Q: What are the two sequences?

A: The target, a DinB superfamily protein from Bacteroidota: MKLAQQLANRLNEVLINGKWVTGTNIKSEIINLDWKTATKKINNLNSIADLVFHIDYYIAGVLNVLEGGDLEIKDKFSFNYPPIKSKKDWNALVSKFCKDSEKFITLVSNFTDKELKNSFVNPKYGDFYRNINVIIEHSYYHFGQIILLKKMLKPITKD

The starting design, a 91-residue minibinder: MNIFSPDSPYYEEVRKIFKEGYKKGDTAFEVADKLKKYLKSLGIKNKQIFKFAIAAFRLLEKEAASGDEDAVLDEALRAAERALDRAERAQ

In silico complex, binder last:
């Protein structure tokens, strides 16, 4: 199996359709989540919606580079999105996350080993291999936070 | 204007970028990036050009090993031309 296909499989596992590392994946945990639960903040913590946007912000930014755009990622904007005020708004964010993720997985799967060694934008950002792995690592990090928040927000069934 | 068309005023430079990239062993991303920089110097920005350049160069890499490099190059660029024409009509 080509290295690019292994990376694409790992992305698919955490983002869309896998169970190996966590028993679940981000899409499965958010696709049917109620929008009021997704936007609820516990104290000063990021909401589930904040984290979904944050994960997708970096996926979309790297995807833009893979499509020939400029690197536009700035950390200060990684939580800057329109307020979610309805089920429709939440479904739009989830849909964007899924579409960006699936497109990113497809483009990554088409890389050659030599292309993975190319500089990502310029040498100071490392190569494509490093940046794709950073997306995988970043996704797992925040996915752990999403799972914990879901557990904390579940109703306690006590009489 | 379709920059992959043989009738384009940019065609010879586009062809040169592809041919030199193939001879040097450049990746499709390196060739597409060189093309992007060339076109940017002319004030031309189009993400579809980048995508189709990658596809065309990968076709050149695949087919040139068993054929006439120049003929394969010209056919790869014509494939990019057709793809860009189709994409622009769909918009």
């Amino acid at each position: 199996m080509k290295l690019a296909q292994q990376l694409a499989n790992r992305l698919n596992e955490v983002l869309i359709n896998g169970k190996w590392v966590t028993g679940t994946n981000i899409k499965s945990e958010i696709i049917n989540l109620d929008w009021k639960t997704a936007t609820k903040k516990i104290n000063n913590l990021n909401s589930i919606a904040d984290l979904v946007f944050h994960i997708d912000y970096y996926i979309a930014g790297v995807l833009n580079v893979l499509e020939g755009g400029d690197l536009e990622i700035k950390d200060k904007f990684s939580f800057n999105y329109p307020p979610i005020k309805s089920k429709k708004d939440w479904n739009a964010l989830v849909s964007k996350f899924c579409k960006d993720s699936e497109k990113f997985i497809t483009l990554v799967s088409n890389f050659t080993d030599k292309e993975l060694k190319n500089s990502f934008v310029n040498p100071k950002y490392g190569d494509f291999y490093r940046n794709i792995n950073v997306i995988i690592e970043h996704s797992y990090y925040h996915f752990g936070q999403i799972i914990l928040l879901k557990k904390m927000l579940k109703p306690i069934t006590k009489d | 204007m379709n920059i992959f068309s043989p009738d384009s005023p940019y065609y010879e430079e586009v062809r040169k970028i592809f041919k030199e990239g193939y001879k040097k062993g450049d990746t499709a991303f390196e060739v597409a990036d060189k093309l992007k920089k060339y076109l940017k110097s002319l004030g031309i920005k189009n993400k579809q050009i980048f995508k189709f350049a990658i596809a065309a160069f990968r076709l050149l890499e695949k087919e040139a090993a068993s054929g006439d490099e120049d003929a394969v190059l010209d056919e790869a660029l014509r494939a990019a031309e057709r793809a860009l024409d189709r994409a622009e009509r769909a918009q």

Q: Where do they meet?

A: One part of the target's site includes Asn110, Phe111, Lys114, Glu115 and Asn118, faced by the binder's Thr27, Ala28, Phe29, Glu30 and Arg58. Another runs from the target's helical Asn64 into the loop of Gly68, Gly69 and Asp70, faced by the binder's Lys36, Lys47 and Phe50. All structures and binding changes here are computed, not measured. Each variant is compared with the parent, the best design so far.

Q: Does the variant with Phe29Gly and Phe50Tyr outperform the parent?

A: No, it is predicted to bind far worse, with no reliable placement on the target. In the parent, Phe29 in helix 2 rests against the target's Leu66, Phe111 and Glu115, and Phe50 in helix 3 against Glu67 and Gly68. Glycine removes a hydrophobic side chain and tyrosine adds a hydroxyl; either could be responsible.

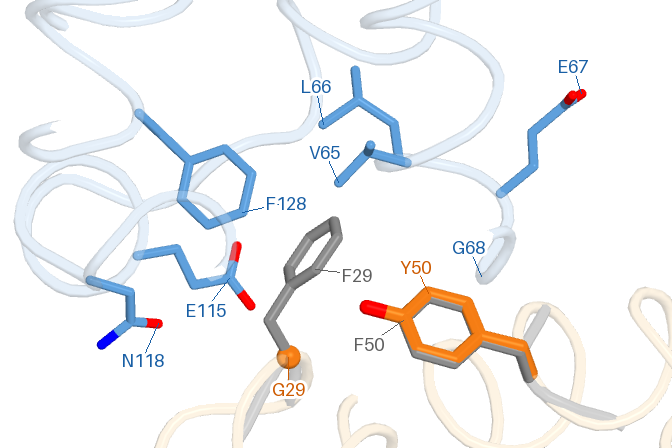
Phe29Gly and Phe50Tyr laid onto the parent's pose, with old side chains gray, new ones orange and target residues, including Leu66, Glu67 and Glu115, blue. Dashes in these pictures mark polar contacts in a single prediction; the discussion ignores those that don't recur across predictions.

Q: How does Arg58Gln rank against the parent?

A: Far below it in predicted binding. Arg58, in helix 3, forms a salt bridge with the target's Glu115, lies against Asn110 and hydrogen-bonds to its backbone. Glutamine is shorter and neutral, which may explain why no dependable complex emerges.

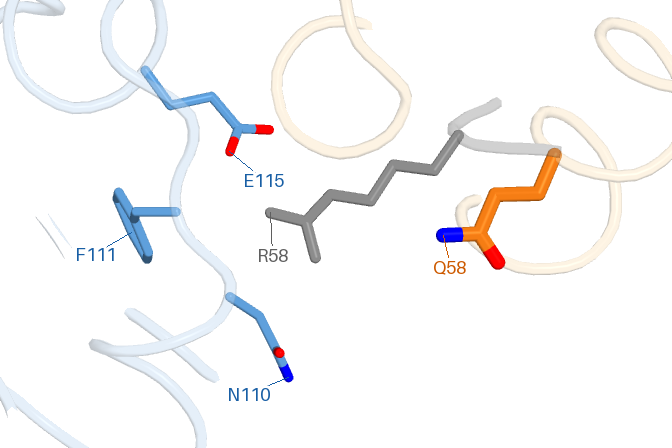
Arg58Gln beside the target's Asn110, Phe111 and Glu115.

Q: Following Ala32Gln and Lys51His, how does the binder compare?

A: It is predicted to bind better and becomes the parent. Neither old residue has a steady contact, whereas Gln32 in helix 2 grazes the target's Gly68 and His51 in helix 3 settles against Glu67. Elsewhere, the binder's Phe29 reaches Phe128, and Lys40 and Lys47 form salt bridges with Asp70 and Glu67, respectively. The binder's Lys36 loses its bridge to Asp70, while Glu30 stops packing against Asn118 and Phe50 against Glu67. Neither swap can be credited alone.

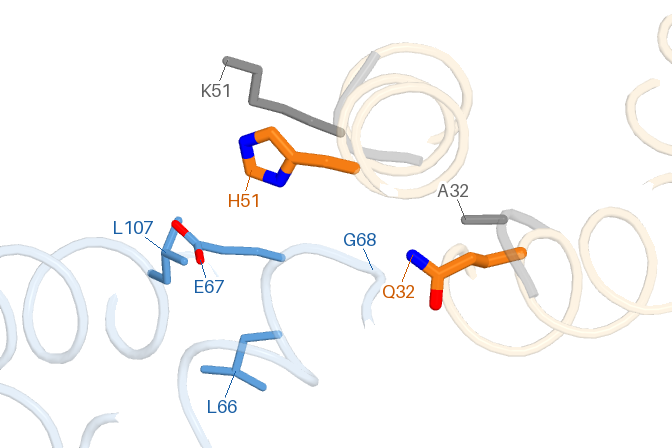
Ala32Gln and Lys51His near the target's Leu66, Glu67 and Gly68.

Q: Does Glu30Asp weaken binding?

A: No, it strengthens predicted binding and is carried forward. Both residues hydrogen-bond from helix 2 to the target's Asn118, so the contacts don't explain the gain. Perhaps the shorter aspartate holds that bond with less flexibility to give up.

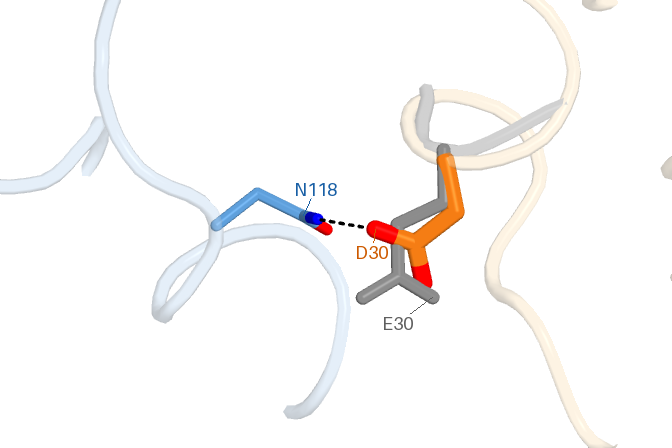
Glu30Asp beside the target's Asn118.

Q: Is it fair to say that Thr27Trp outperforms the parent?

A: No, it falls far short in the prediction, without a credible binding arrangement. Thr27, in the loop before helix 2, nestles against the target's Lys114, Glu115 and Asn118 and hydrogen-bonds to Asn118. Tryptophan lacks its hydroxyl and is probably too bulky for that space.

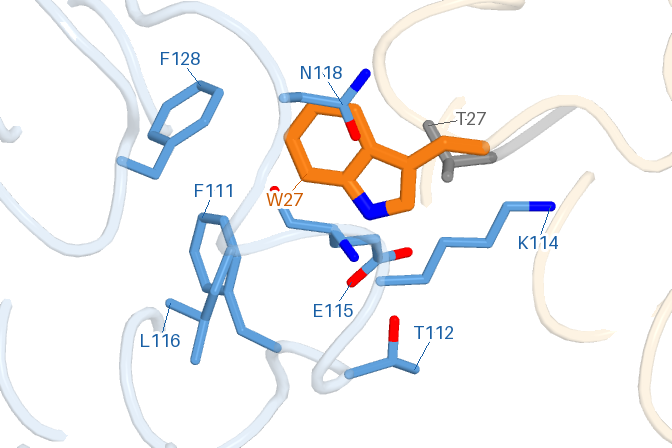
Thr27Trp laid onto the parent's pose, near the target's Lys114, Glu115 and Asn118.

Q: Where does the variant with Ser8Asn, Ala28Gly and Leu59Gln rank?

A: Below the parent, as modelled. Position 28, in helix 2, only brushes the target's Glu115 before and after, and loop position 8 and helical position 59 make no steady target contact. The cause may lie within the binder, since glycine can loosen a helix and glutamine can disturb hydrophobic packing, but the swaps aren't separated.

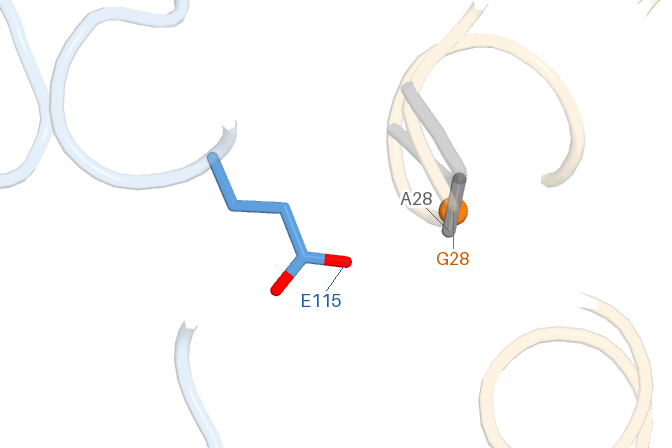
Ala28Gly beside the target's Glu115.

Q: Following Phe57Tyr, how does binding compare with the parent's?

A: It is predicted to be worse. Neither ring at this helix 3 position steadily touches the target. However, the binder's Lys47 loses contact with Gly69 and His51 with Glu67, although Lys36 regains its salt bridge to Asp70. The added hydroxyl may nudge the helix that carries Lys47 and His51.

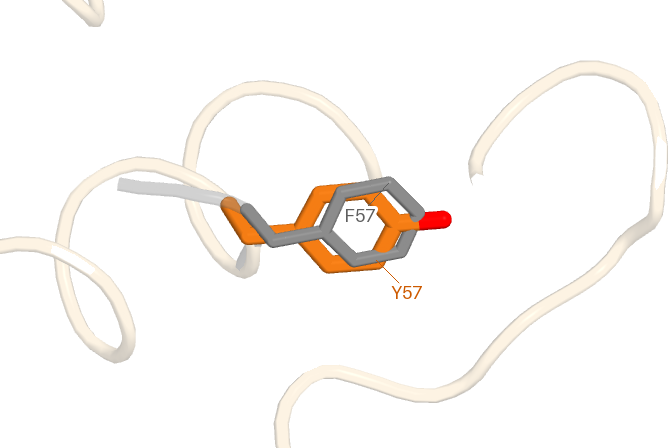
Phe57Tyr, with no target residue close enough to be drawn.

Q: Do His51Arg, Glu81Ser and Arg86Ala together weaken binding?

A: No, predicted binding looks about the same, and the parent stays. Arg51 only skims the target's Glu67, where histidine rests against it, and forms no salt bridge despite its charge. The binder's Lys36 also loses its packing on Gly68 and its hydrogen bond to Gly69's backbone. Positions 81 and 86, in helix 4, have no steady target contact either way.

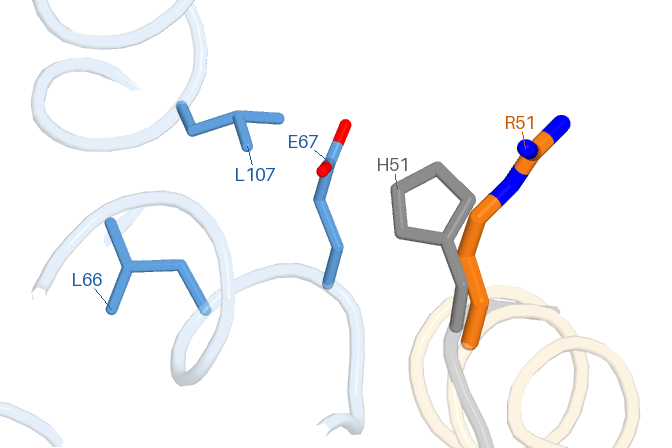
His51Arg near the target's Leu66, Glu67 and Leu107.

Q: Does the variant with Ala28Leu, Lys47Phe and Phe50Tyr outperform the parent?

A: No, its computed binding is far worse, and its position on the target is uncertain. Lys47, in helix 3, hydrogen-bonds to the target's Asn64, pairs with Glu67 and lies against Gly69; phenylalanine can supply neither polar interaction. Leucine also adds bulk near Glu115, and tyrosine alters the ring against Gly68, so the blame can't be assigned.

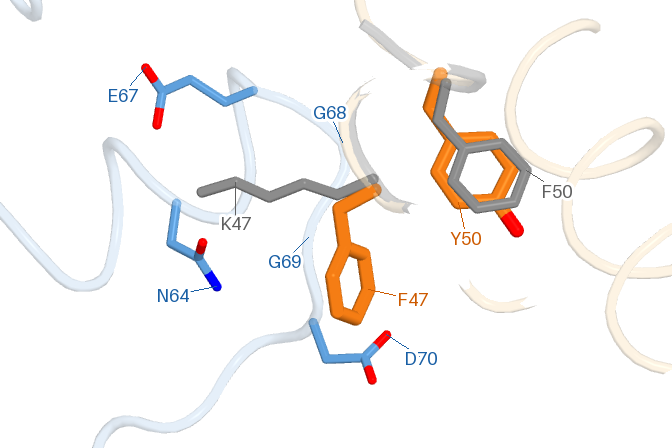
Lys47Phe and Phe50Tyr laid onto the parent's pose, near the target's Asn64, Glu67, Gly68 and Gly69.

Q: How should the variant with Phe29Ile, Lys40Tyr and Ser66Val be ranked?

A: Above the parent in predicted binding, so it takes over. Ile29 keeps the contacts Phe29 has in the parent, with the target's Phe111, Glu115, Asn118 and Phe128, so that patch doesn't appear to need an aromatic ring. Lys40, in helix 2, no longer has a steady contact in the parent, while Tyr40 both leans on Asp70 and hydrogen-bonds to it. The binder's loop position 66 has no steady contact before or after. Packing against the target's Gly68 passes from Lys36 to Lys47. Tyr40 is a plausible contributor, but it isn't tested alone.

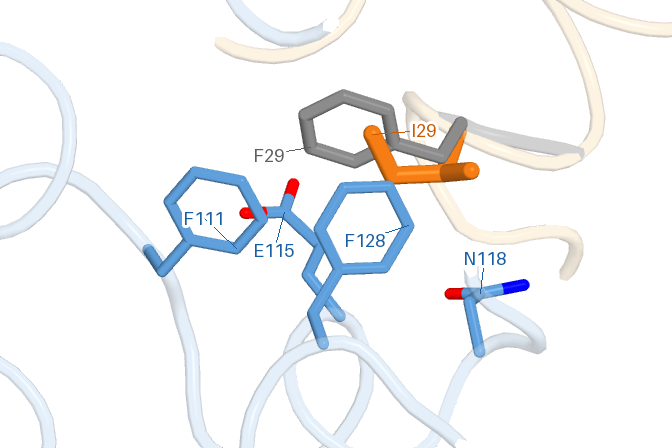
Phe29Ile against the target's Phe111, Glu115, Asn118 and Phe128.

Q: Following Arg58Met, how does the binder fare?

A: Far worse than the parent, by prediction, with no trustworthy pose. Methionine is long and could offer packing to the target's Asn110, but it has no charge to pair with Glu115. A flexible hydrophobic chain seems insufficient here.

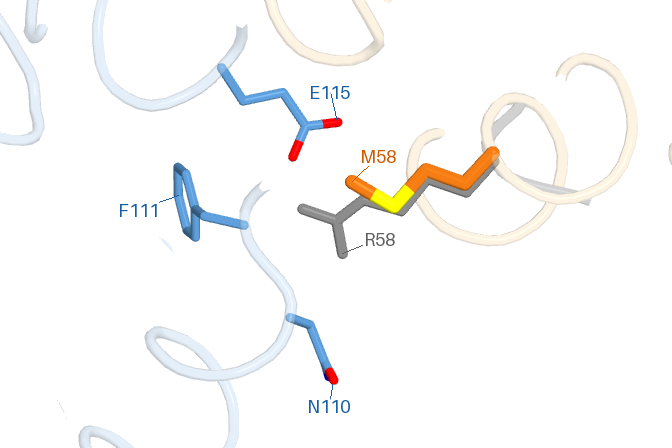
Arg58Met laid onto the parent's pose, near the target's Asn110, Phe111 and Glu115.

Q: Does Arg58Lys weaken binding?

A: Yes, greatly, in the prediction. Lysine keeps the salt bridge to the target's Glu115 but loses the contact with Asn110. Even though the binder's Glu61 no longer sits close to the like-charged Glu115, the variant suffers. Taken with glutamine and methionine, this suggests the site wants arginine's reach and flat guanidinium group as well as its charge.

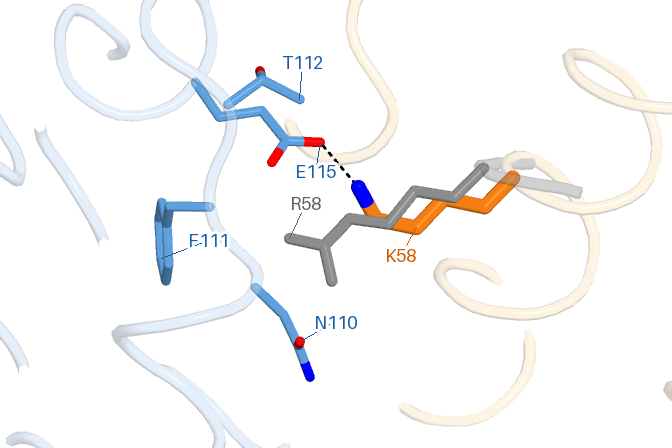
Arg58Lys beside the target's Asn110, Phe111 and Glu115.

Q: Would you say the variant with Ala28Pro and Phe50Lys outperforms the parent?

A: No, it is expected to bind far worse, and no convincing complex forms. Proline constrains the backbone near the target's Glu115, while lysine replaces the flat ring lying on Gly68 with a flexible, charged chain. Either change could be the cause.

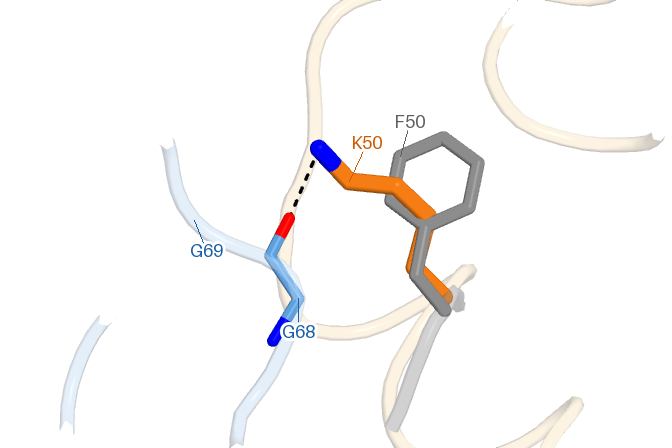
Phe50Lys near the target's Gly68 and Gly69.

Q: How does Ala28Lys rank?

A: Far below the parent in computed binding. Where alanine just brushes the target's Glu115, lysine presses against it and forms a salt bridge. But the binder's Arg58 loses contact with Asn110, His51 with Glu67 and Lys47 with Gly68. The longer side chain seems to unseat helix 3, costing more than the new bridge provides.

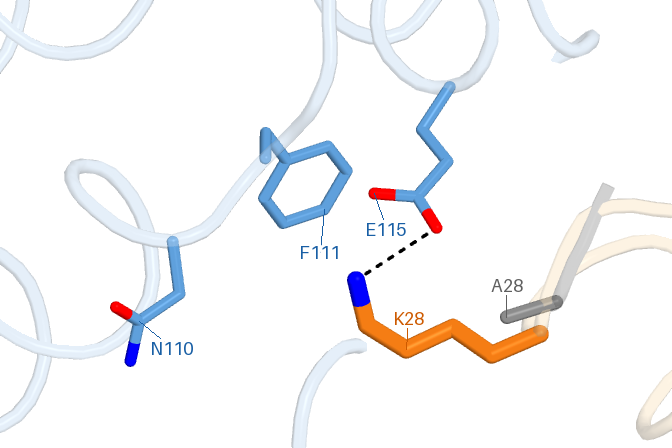
Ala28Lys near the target's Asn110, Phe111 and Glu115.

Q: Following Thr27Gln, Gln32Leu and Tyr40Lys, how does the binder compare?

A: It is predicted to bind far worse, with no well-defined placement. The swaps lengthen the residue tucked against the target's Lys114, Glu115 and Asn118, put a hydrophobic group near Gly68, and remove the tyrosine bonded to Asp70. Earlier parents tolerate Lys40, and Thr27Trp alone is damaging, so position 27 is a reasonable suspect, though unproven.

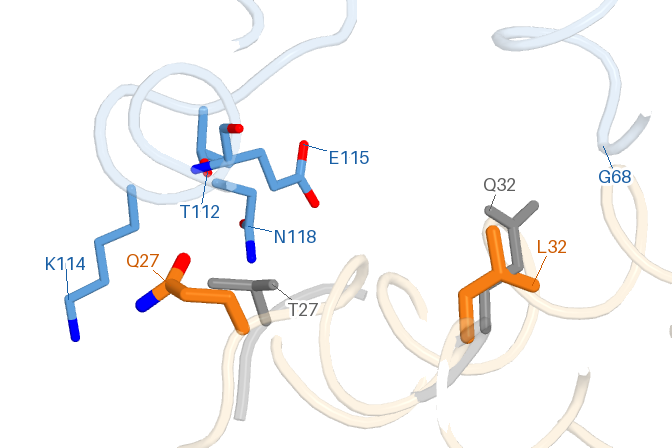
Thr27Gln and Gln32Leu laid onto the parent's pose, near the target's Gly68, Lys114, Glu115 and Asn118.

Q: Do Ala28Tyr and Lys47Leu weaken binding?

A: Yes, severely in the prediction, leaving the pose unresolved. Tyrosine puts a large ring beside the target's Glu115. Leucine might still touch Gly68 and Gly69, but cannot reproduce lysine's hydrogen bond to Asn64 or salt bridge to Glu67. Both swaps of Lys47 come with a larger residue at 28, so its own importance remains uncertain.

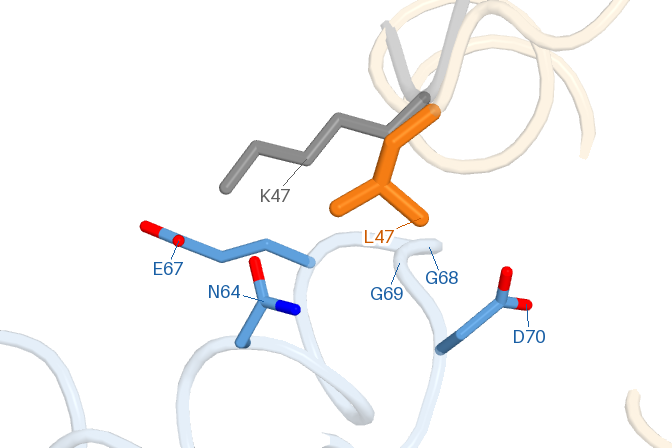
Lys47Leu laid onto the parent's pose, near the target's Asn64, Glu67, Gly68 and Gly69.

Q: Which design is best overall?

A: The one carrying Phe29Ile, Glu30Asp, Ala32Gln, Lys40Tyr, Lys51His and Ser66Val. It is predicted to bind far better than the start, with a confidently modelled interface.

Its sequence: MNIFSPDSPYYEEVRKIFKEGYKKGDTAIDVQDKLKKYLYSLGIKNKQIFHFAIAAFRLLEKEAAVGDEDAVLDEALRAAERALDRAERAQ

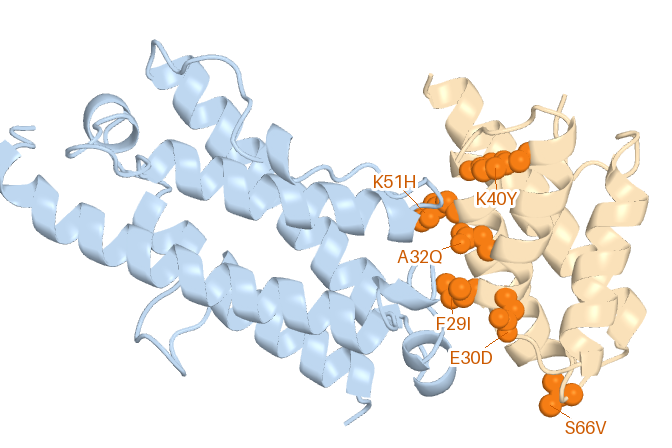
The final complex, with the target pale blue, the binder pale orange and side chains that differ from the start as orange spheres.

Q: What does this target want from a binder?

A: Around the target's Glu115, the predictions favor arginine at binder position 58, pairing with Glu115 and touching Asn110. They favor compact, hydrogen-bonding threonine at 27 and aspartate at 30, both engaging Asn118, with alanine at 28. A hydrophobic residue at 29, isoleucine in the best design, covers Phe111 and Phe128.

Along the target's Asn64 to Asp70 stretch, the favored design has Lys47 meeting Asn64 and Glu67, Lys36 bonding to the glycine backbones, Phe50 on Gly68, His51 on Glu67 and Tyr40 on Asp70. Support for these is less direct, coming from contacts and combined swaps.

The predictions argue against replacing Arg58, even with lysine, adding bulk at 27 or 28, and putting tyrosine at 57, although that position has no steady target contact. A new salt bridge is a poor trade when the surrounding packing is lost.